# Single and Paired Replacements in a Nanobody Against an Acinetobacter Extracytoplasmic Protein

The target is an NF045616 family extracytoplasmic (lipo)protein from Acinetobacter, and the sequence shown may be one domain of it. The binder is a nanobody of 119 residues. Numbering runs sequentially along each chain and does not follow an antibody scheme.

Target sequence: MKIYFLTILSSFFVLSIGCAQPINHELKIGIKNSDHLCLFTENSKTYLDETNSFLVFISEIQVQGGYIHIYSREYKNRKFPINEKDCIPIPLSAIKFNTPYSINLETNKNFTTDICVNNTENKIKVEYLVAGKLNCS

Starting nanobody: QVKLEESGGGLVQAGRSLRLSCAASEHLDSFSRVGWFRQAPGKERESVAVIYVRYGYPSYADSVKGRFTISRDNAKKTLYLQMNSLKPEDTAVYYCAALDRGRPKFDSWGQGTQVTVSS

Every structure and effect reported here is computed, not measured: a likely but unverified prediction from a structural model.

In the starting pose, CDR2 supplies much of the contact. Y52 hydrogen-bonds to target S53 and E74 and to the backbone of F54, and lies against F54, L55, E74 and E106. Near it, R54 forms a salt bridge with E106, while Y55 and Y57 cover L55 and its neighbors. In CDR1, R33 pairs with D49. In CDR3, L99 and F106 reach the loops around D49 to T51 and N108. The target surface thus mixes exposed hydrophobic residues (F54, L55, F57) with acidic ones (D49, E50, E74, E106).

Each mutant below is compared with the incumbent, the best design at that point.

## 1. Y52→I

Y52, in CDR2, touches S53, F54, L55, E74 and E106, through both its ring and its hydrogen bonds. The replacement is isoleucine.

Y52→I is predicted to hurt binding, and by a large margin, so the incumbent stays. The model finds no reliable placement for the mutant. A likely reason is that isoleucine has neither an aromatic ring nor a side-chain group that can hydrogen-bond.

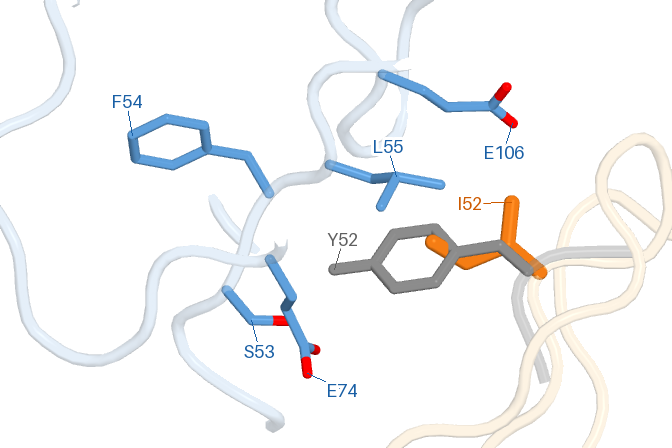
Close-up of Y52→I laid onto the earlier design's pose, with the old side chain in gray, the new one in orange and target residues S53, F54, L55, E74 and E106 in blue. Each close-up shows one of several predicted models, with close polar atoms joined by dashes; the discussion ignores those that don't recur across predictions.

## 2. Y57→L

Y57, also in CDR2, rests against target L55, S72 and E74. Leucine takes its place.

When introduced into this binder, Y57→L is predicted to impair binding to the target, and the incumbent stays. L57 keeps L55 and reaches F57, but leaves S72 and E74. Elsewhere, binder Y55 loses its hydrogen bond to N104. The smaller, non-aromatic side chain probably covers this mixed patch less well.

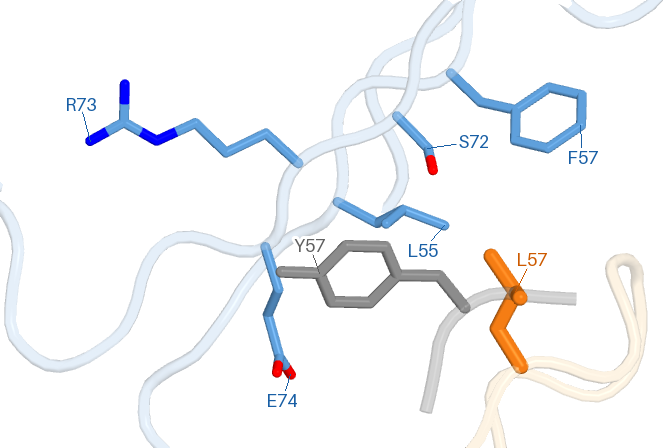
Close-up of Y57→L with target residues L55, F57, S72, R73 and E74.

## 3. Y57→F

The same CDR2 tyrosine, against L55, S72 and E74, is now replaced by phenylalanine, which keeps the ring and drops the hydroxyl.

The model suggests that Y57→F leaves affinity for the target about where it was; the incumbent is retained. F57 of the binder touches the same three target residues, and P104 in CDR3 gains contact with Y47. The ring, rather than the hydroxyl, appears to be what matters here.

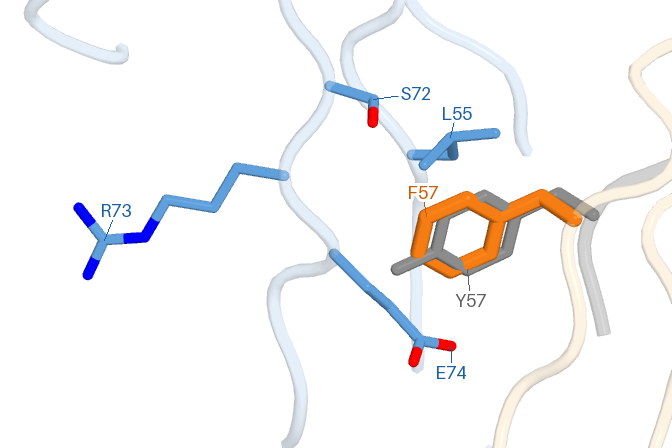
Close-up of Y57→F with target residues L55, S72, R73 and E74.

## 4. R54→H/L99→E

Two replacements come together. R54, in CDR2, forms a salt bridge with target E106 and also touches N110. L99, in CDR3, lies against D49 and N108.

Binding is evaluated for R54→H/L99→E, which is predicted to hurt it severely, and the incumbent stays. Neither new side chain has a dependable modelled position. Glutamate at 99 would bring a negative charge toward D49, a plausible source of repulsion, but the pair does not show which replacement does the harm.

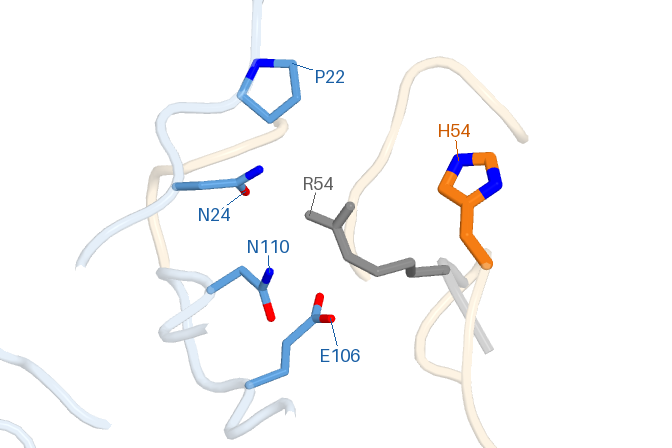
Close-up of R54→H laid onto the earlier design's pose, with target residues P22, N24, E106 and N110.

## 5. Y55→A/P104→D

Y55, in CDR2, covers target L55, F57, N104 and E106 and hydrogen-bonds to N104. P104, in CDR3, only grazes D49 and N108. Alanine and aspartate replace them.

Y55→A/P104→D against the incumbent: predicted stronger. This mutant becomes the new incumbent, carrying both replacements forward. A55 retains only F57, while D104 hydrogen-bonds to N108 and rests against Y47. R54 gives up its salt bridge with E106 and moves onto F57. The polar contact made by D104 may contribute, though the two effects are not separated.

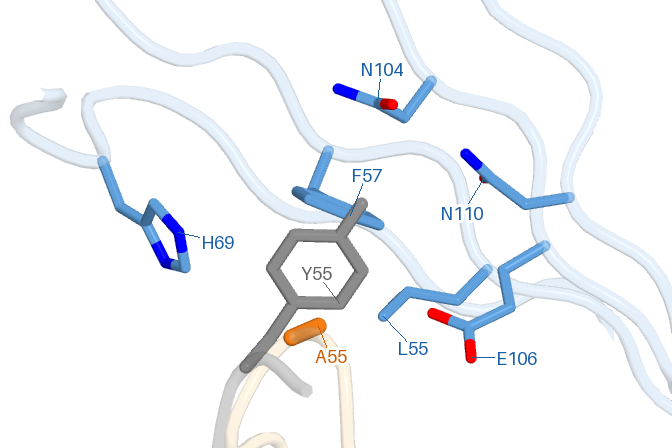
Close-up of Y55→A with target residues L55, F57, H69, N104, E106 and N110.

## 6. Y52→I/F106→L

Y52 again holds S53, F54, L55, E74 and E106. F106, in CDR3, covers D49, E50 and T51, and its backbone hydrogen-bonds to E50. The replacements are isoleucine and leucine.

This mutant is predicted to bind far more weakly than the incumbent, which stays. As with Y52→I alone, no trustworthy pose emerges. Loss of the tyrosine's ring and hydroxyl could account for the result by itself, so the share due to F106→L remains unknown.

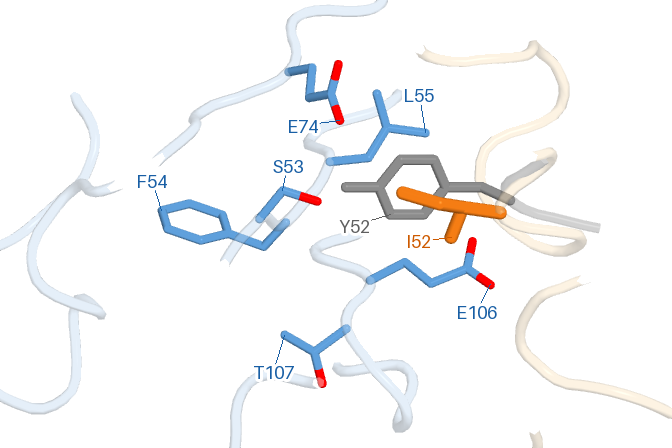
Close-up of Y52→I laid onto the earlier design's pose, with target residues S53, F54, L55, E74, E106 and T107.

## 7. F106→T

F106 is now replaced alone, by threonine. The phenylalanine covers D49, E50 and T51 and hydrogen-bonds to E50 through its backbone.

F106→T is predicted to hurt binding badly; the incumbent is kept. The pose shifts, and T106 holds no lasting contact with the target. R33 touches D49 and hydrogen-bonds to the backbone of S53, and R45 forms a salt bridge with E50, but Y52 loses the backbone of F54 and L99 loses N108. Threonine is probably too small to replace the aromatic surface.

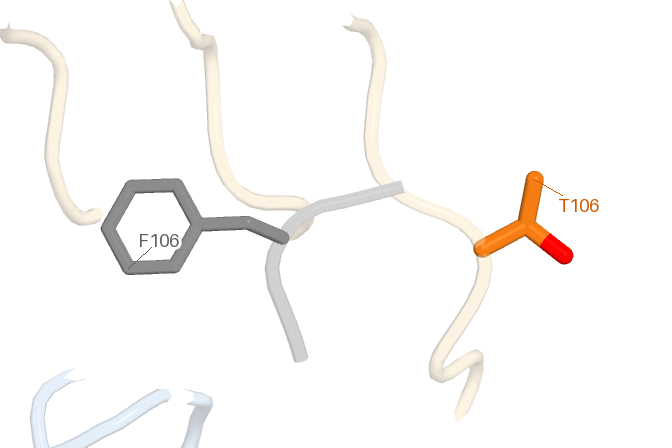
Close-up of F106→T with the old binder laid onto the new pose; no target residue is close enough to be drawn.

## 8. S30→R/A55→K

S30, in CDR1, has no stable contact with the target. A55, in CDR2, touches F57. Arginine and lysine replace them.

When introduced into this binder, S30→R/A55→K is predicted to impair binding, and the incumbent stays. R30 still finds no lasting partner, whereas K55 reaches L55, F57 and N104. The contacts do not explain the loss, since K55 touches more of the target than A55 does, and the pair leaves the cause unassigned.

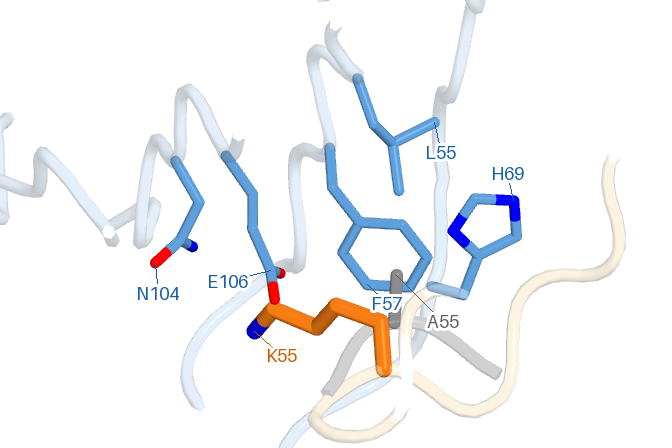
Close-up of A55→K with target residues L55, F57, H69, N104 and E106.

## 9. R54→T/F106→N

In the incumbent, R54 lies against F57 and N110, and F106 covers D49, E50 and T51 with a backbone hydrogen bond to E50. Threonine and asparagine replace them.

The model suggests that R54→T/F106→N leaves affinity much lower than before; the incumbent stays. The pose shifts again. T54 hydrogen-bonds to E106 through its backbone, but N106 keeps no steady contact, L99 loses N108, and D100 sits near the like-charged D49. R33 and R45 gain polar contacts with the S53 backbone and E50. Loss of the ring at 106 is a likely factor, as with threonine there; the effect of R54→T is not isolated.

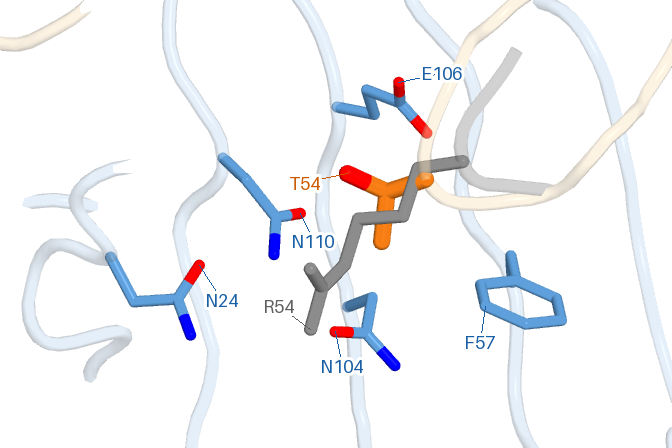
Close-up of R54→T with target residues N24, F57, N104, E106 and N110.

## 10. A55→M/G102→D

A55 touches F57, and G102, in CDR3, has no lasting contact. Methionine and aspartate are introduced.

Binding is evaluated for A55→M/G102→D, which is predicted neither to help nor to hurt it noticeably. The incumbent stays. M55 spreads over L55, F57 and H69, while D102 merely skims K109. R54 gains a hydrogen bond to N104, and D104 a salt bridge with K109. Why these additions bring no predicted gain is not clear from the contacts.

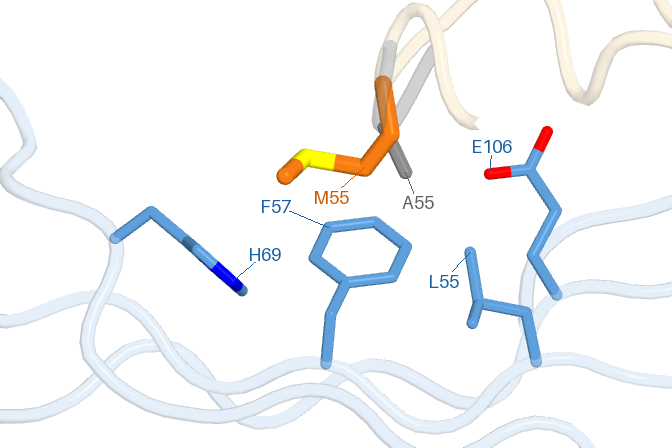
Close-up of A55→M with target residues L55, F57, H69 and E106.

## 11. L99→R

L99, in CDR3, lies against D49 and N108. Arginine replaces it.

L99→R against the incumbent: predicted stronger, and it becomes the new incumbent. R99 forms a salt bridge with D49, hydrogen-bonds to the backbone of T107 and still touches N108. R33 also gains contact with D49 and the T107 backbone. Y52 gains the S53 backbone but leaves E74, and R54 leaves N110. The likely benefit is a positive charge facing an acidic residue.

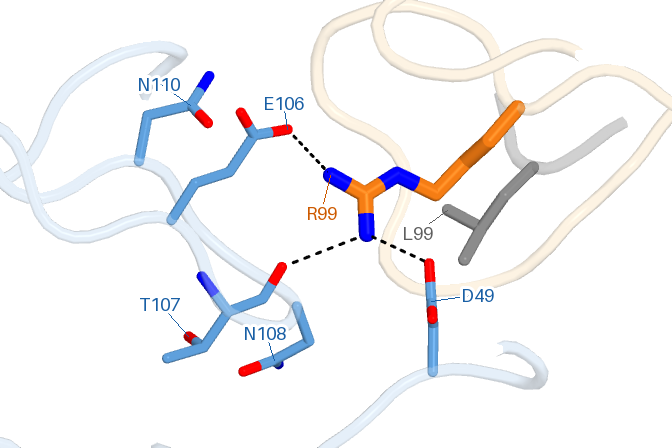
Close-up of L99→R with target residues D49, E106, T107, N108 and N110.

## 12. G102→Y

G102, in CDR3, makes only marginal contact with Q21 of the target. Tyrosine replaces it.

This mutant is predicted to bind about as strongly as the incumbent, which stays. Y102 settles against I23. One added hydrophobic contact at this position seems to bring little.

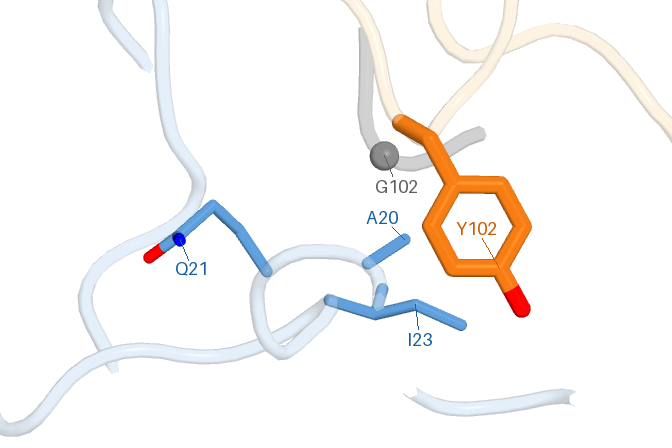
Close-up of G102→Y with target residues A20, Q21 and I23.

## 13. R54→G/R103→K

R54 now lies against F57, hydrogen-bonds to N104, and uses its backbone to hydrogen-bond to H69. R103, in CDR3, lightly meets N108. Glycine and lysine replace them.

R54→G/R103→K seems not to matter for predicted binding, and the incumbent is retained. G54 just brushes F57, and K103 keeps the same light contact and positive charge. Y52 regains its hydrogen bond and contact with E74 while losing the S53 backbone. That recovery may offset what R54 gave.

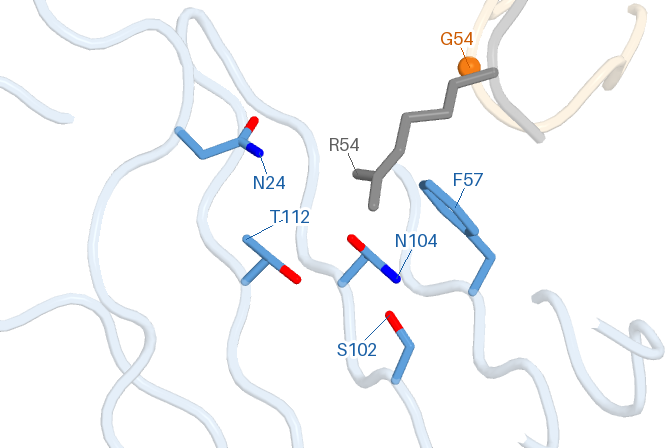
Close-up of R54→G with target residues N24, F57, S102, N104 and T112.

## 14. F31→L

F31, in CDR1, has no stable contact with the target. Leucine replaces it.

When introduced into this binder, F31→L is predicted to improve binding, and it becomes the new incumbent. L31 does not touch the target steadily either. Y52 gains contact with T51 and loses its hydrogen bond to the F54 backbone. These small changes do not explain the improvement.

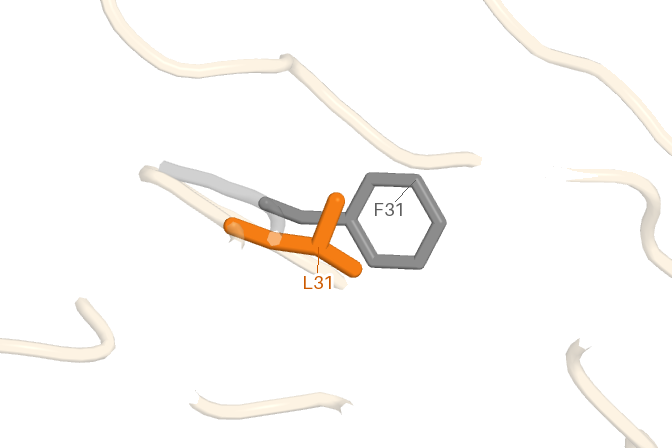
Close-up of F31→L; no target residue is close enough to be drawn.

## 15. R99→S

R99 holds D49 by a salt bridge, hydrogen-bonds to the backbone of T107 and N108, and lies against N108. Serine replaces it.

The model suggests that R99→S leaves affinity far lower than before; the incumbent stays. No dependable pose is found. Serine is short and uncharged, so it cannot replace the salt bridge.

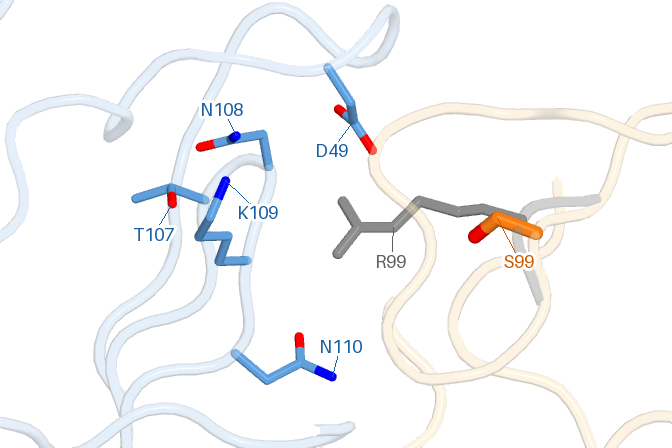
Close-up of R99→S laid onto the earlier design's pose, with target residues D49, T107, N108, K109 and N110.

## 16. R99→L

The same arginine, bound to D49, T107 and N108, is replaced by leucine.

Binding is evaluated for R99→L, which is predicted to hurt it, though less severely than serine does. The incumbent stays. L99 still touches D49 and N108, and S32 and Y52 gain hydrogen bonds, but R33 loses the T107 backbone, F37 loses E50 and Y52 loses T51. The missing positive charge is the likely cause, in keeping with the gain predicted for L99→R.

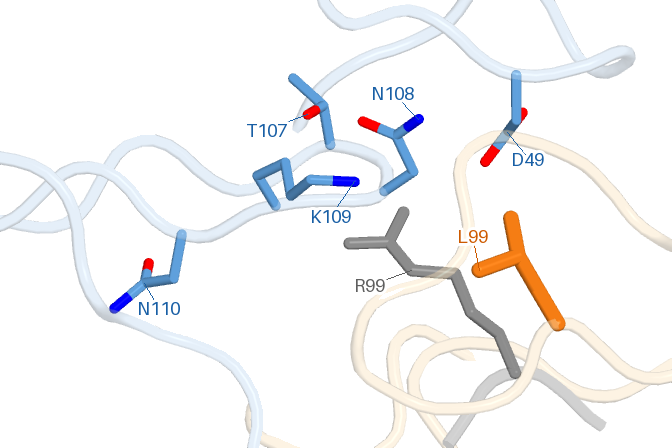
Close-up of R99→L with target residues D49, T107, N108, K109 and N110.

## Final Design

The best design overall is the F31→L mutant, which carries four replacements relative to the start: F31→L, Y55→A, L99→R and P104→D. It is predicted to bind far better than the starting nanobody, with a confidently modelled interface.

Final nanobody: QVKLEESGGGLVQAGRSLRLSCAASEHLDSLSRVGWFRQAPGKERESVAVIYVRAGYPSYADSVKGRFTISRDNAKKTLYLQMNSLKPEDTAVYYCAARDRGRDKFDSWGQGTQVTVSS

R33 and R99 both pair with D49. D104 hydrogen-bonds to Y47 and N108 and forms a salt bridge with K109. Y52 spans T51 to L55 and E106, Y57 covers L55, S72 and E74, and F106 covers D49 and E50.

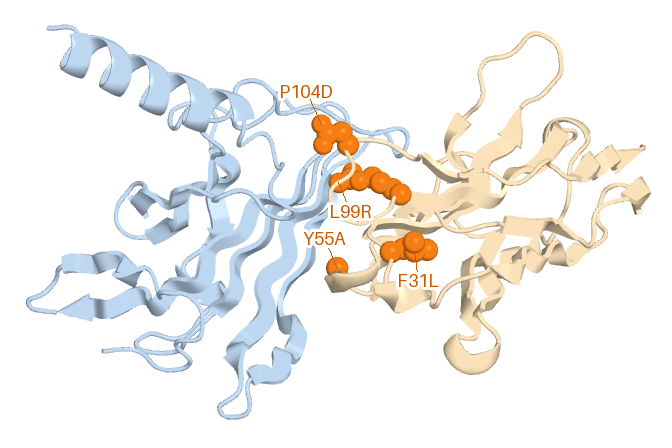
The whole final complex, with the target in pale blue, the binder in pale orange and the side chains that differ from the start as orange spheres.

## What This Target Wants From a Binder

The predictions favor aromatic side chains at three positions. Position 52 wants tyrosine, which combines a ring with hydrogen bonding; isoleucine fails there alone and in a pair. Position 57 wants a ring, with or without the hydroxyl. Position 106 wants phenylalanine: threonine alone fails badly, and the pairs containing asparagine or leucine fail too, though their partners may share the blame.

Position 99 favors arginine, facing D49. Leucine is weaker but workable, serine is much worse, and glutamate appears only in a failed pair. Keeping negative charge away from D49 is therefore sensible, if not proven. Aspartate at 104, near N108 and K109, looks favorable, but it arrived together with alanine at 55. At 55, methionine appears tolerated and lysine does not, each judged only within a pair.

Positions 54 and 102 look more permissive: glycine at 54 and tyrosine at 102 change little, the former tested alongside R103→K. Leucine at 31 is favored for reasons the contacts do not reveal, a reminder that a residue can matter in the model without touching the target.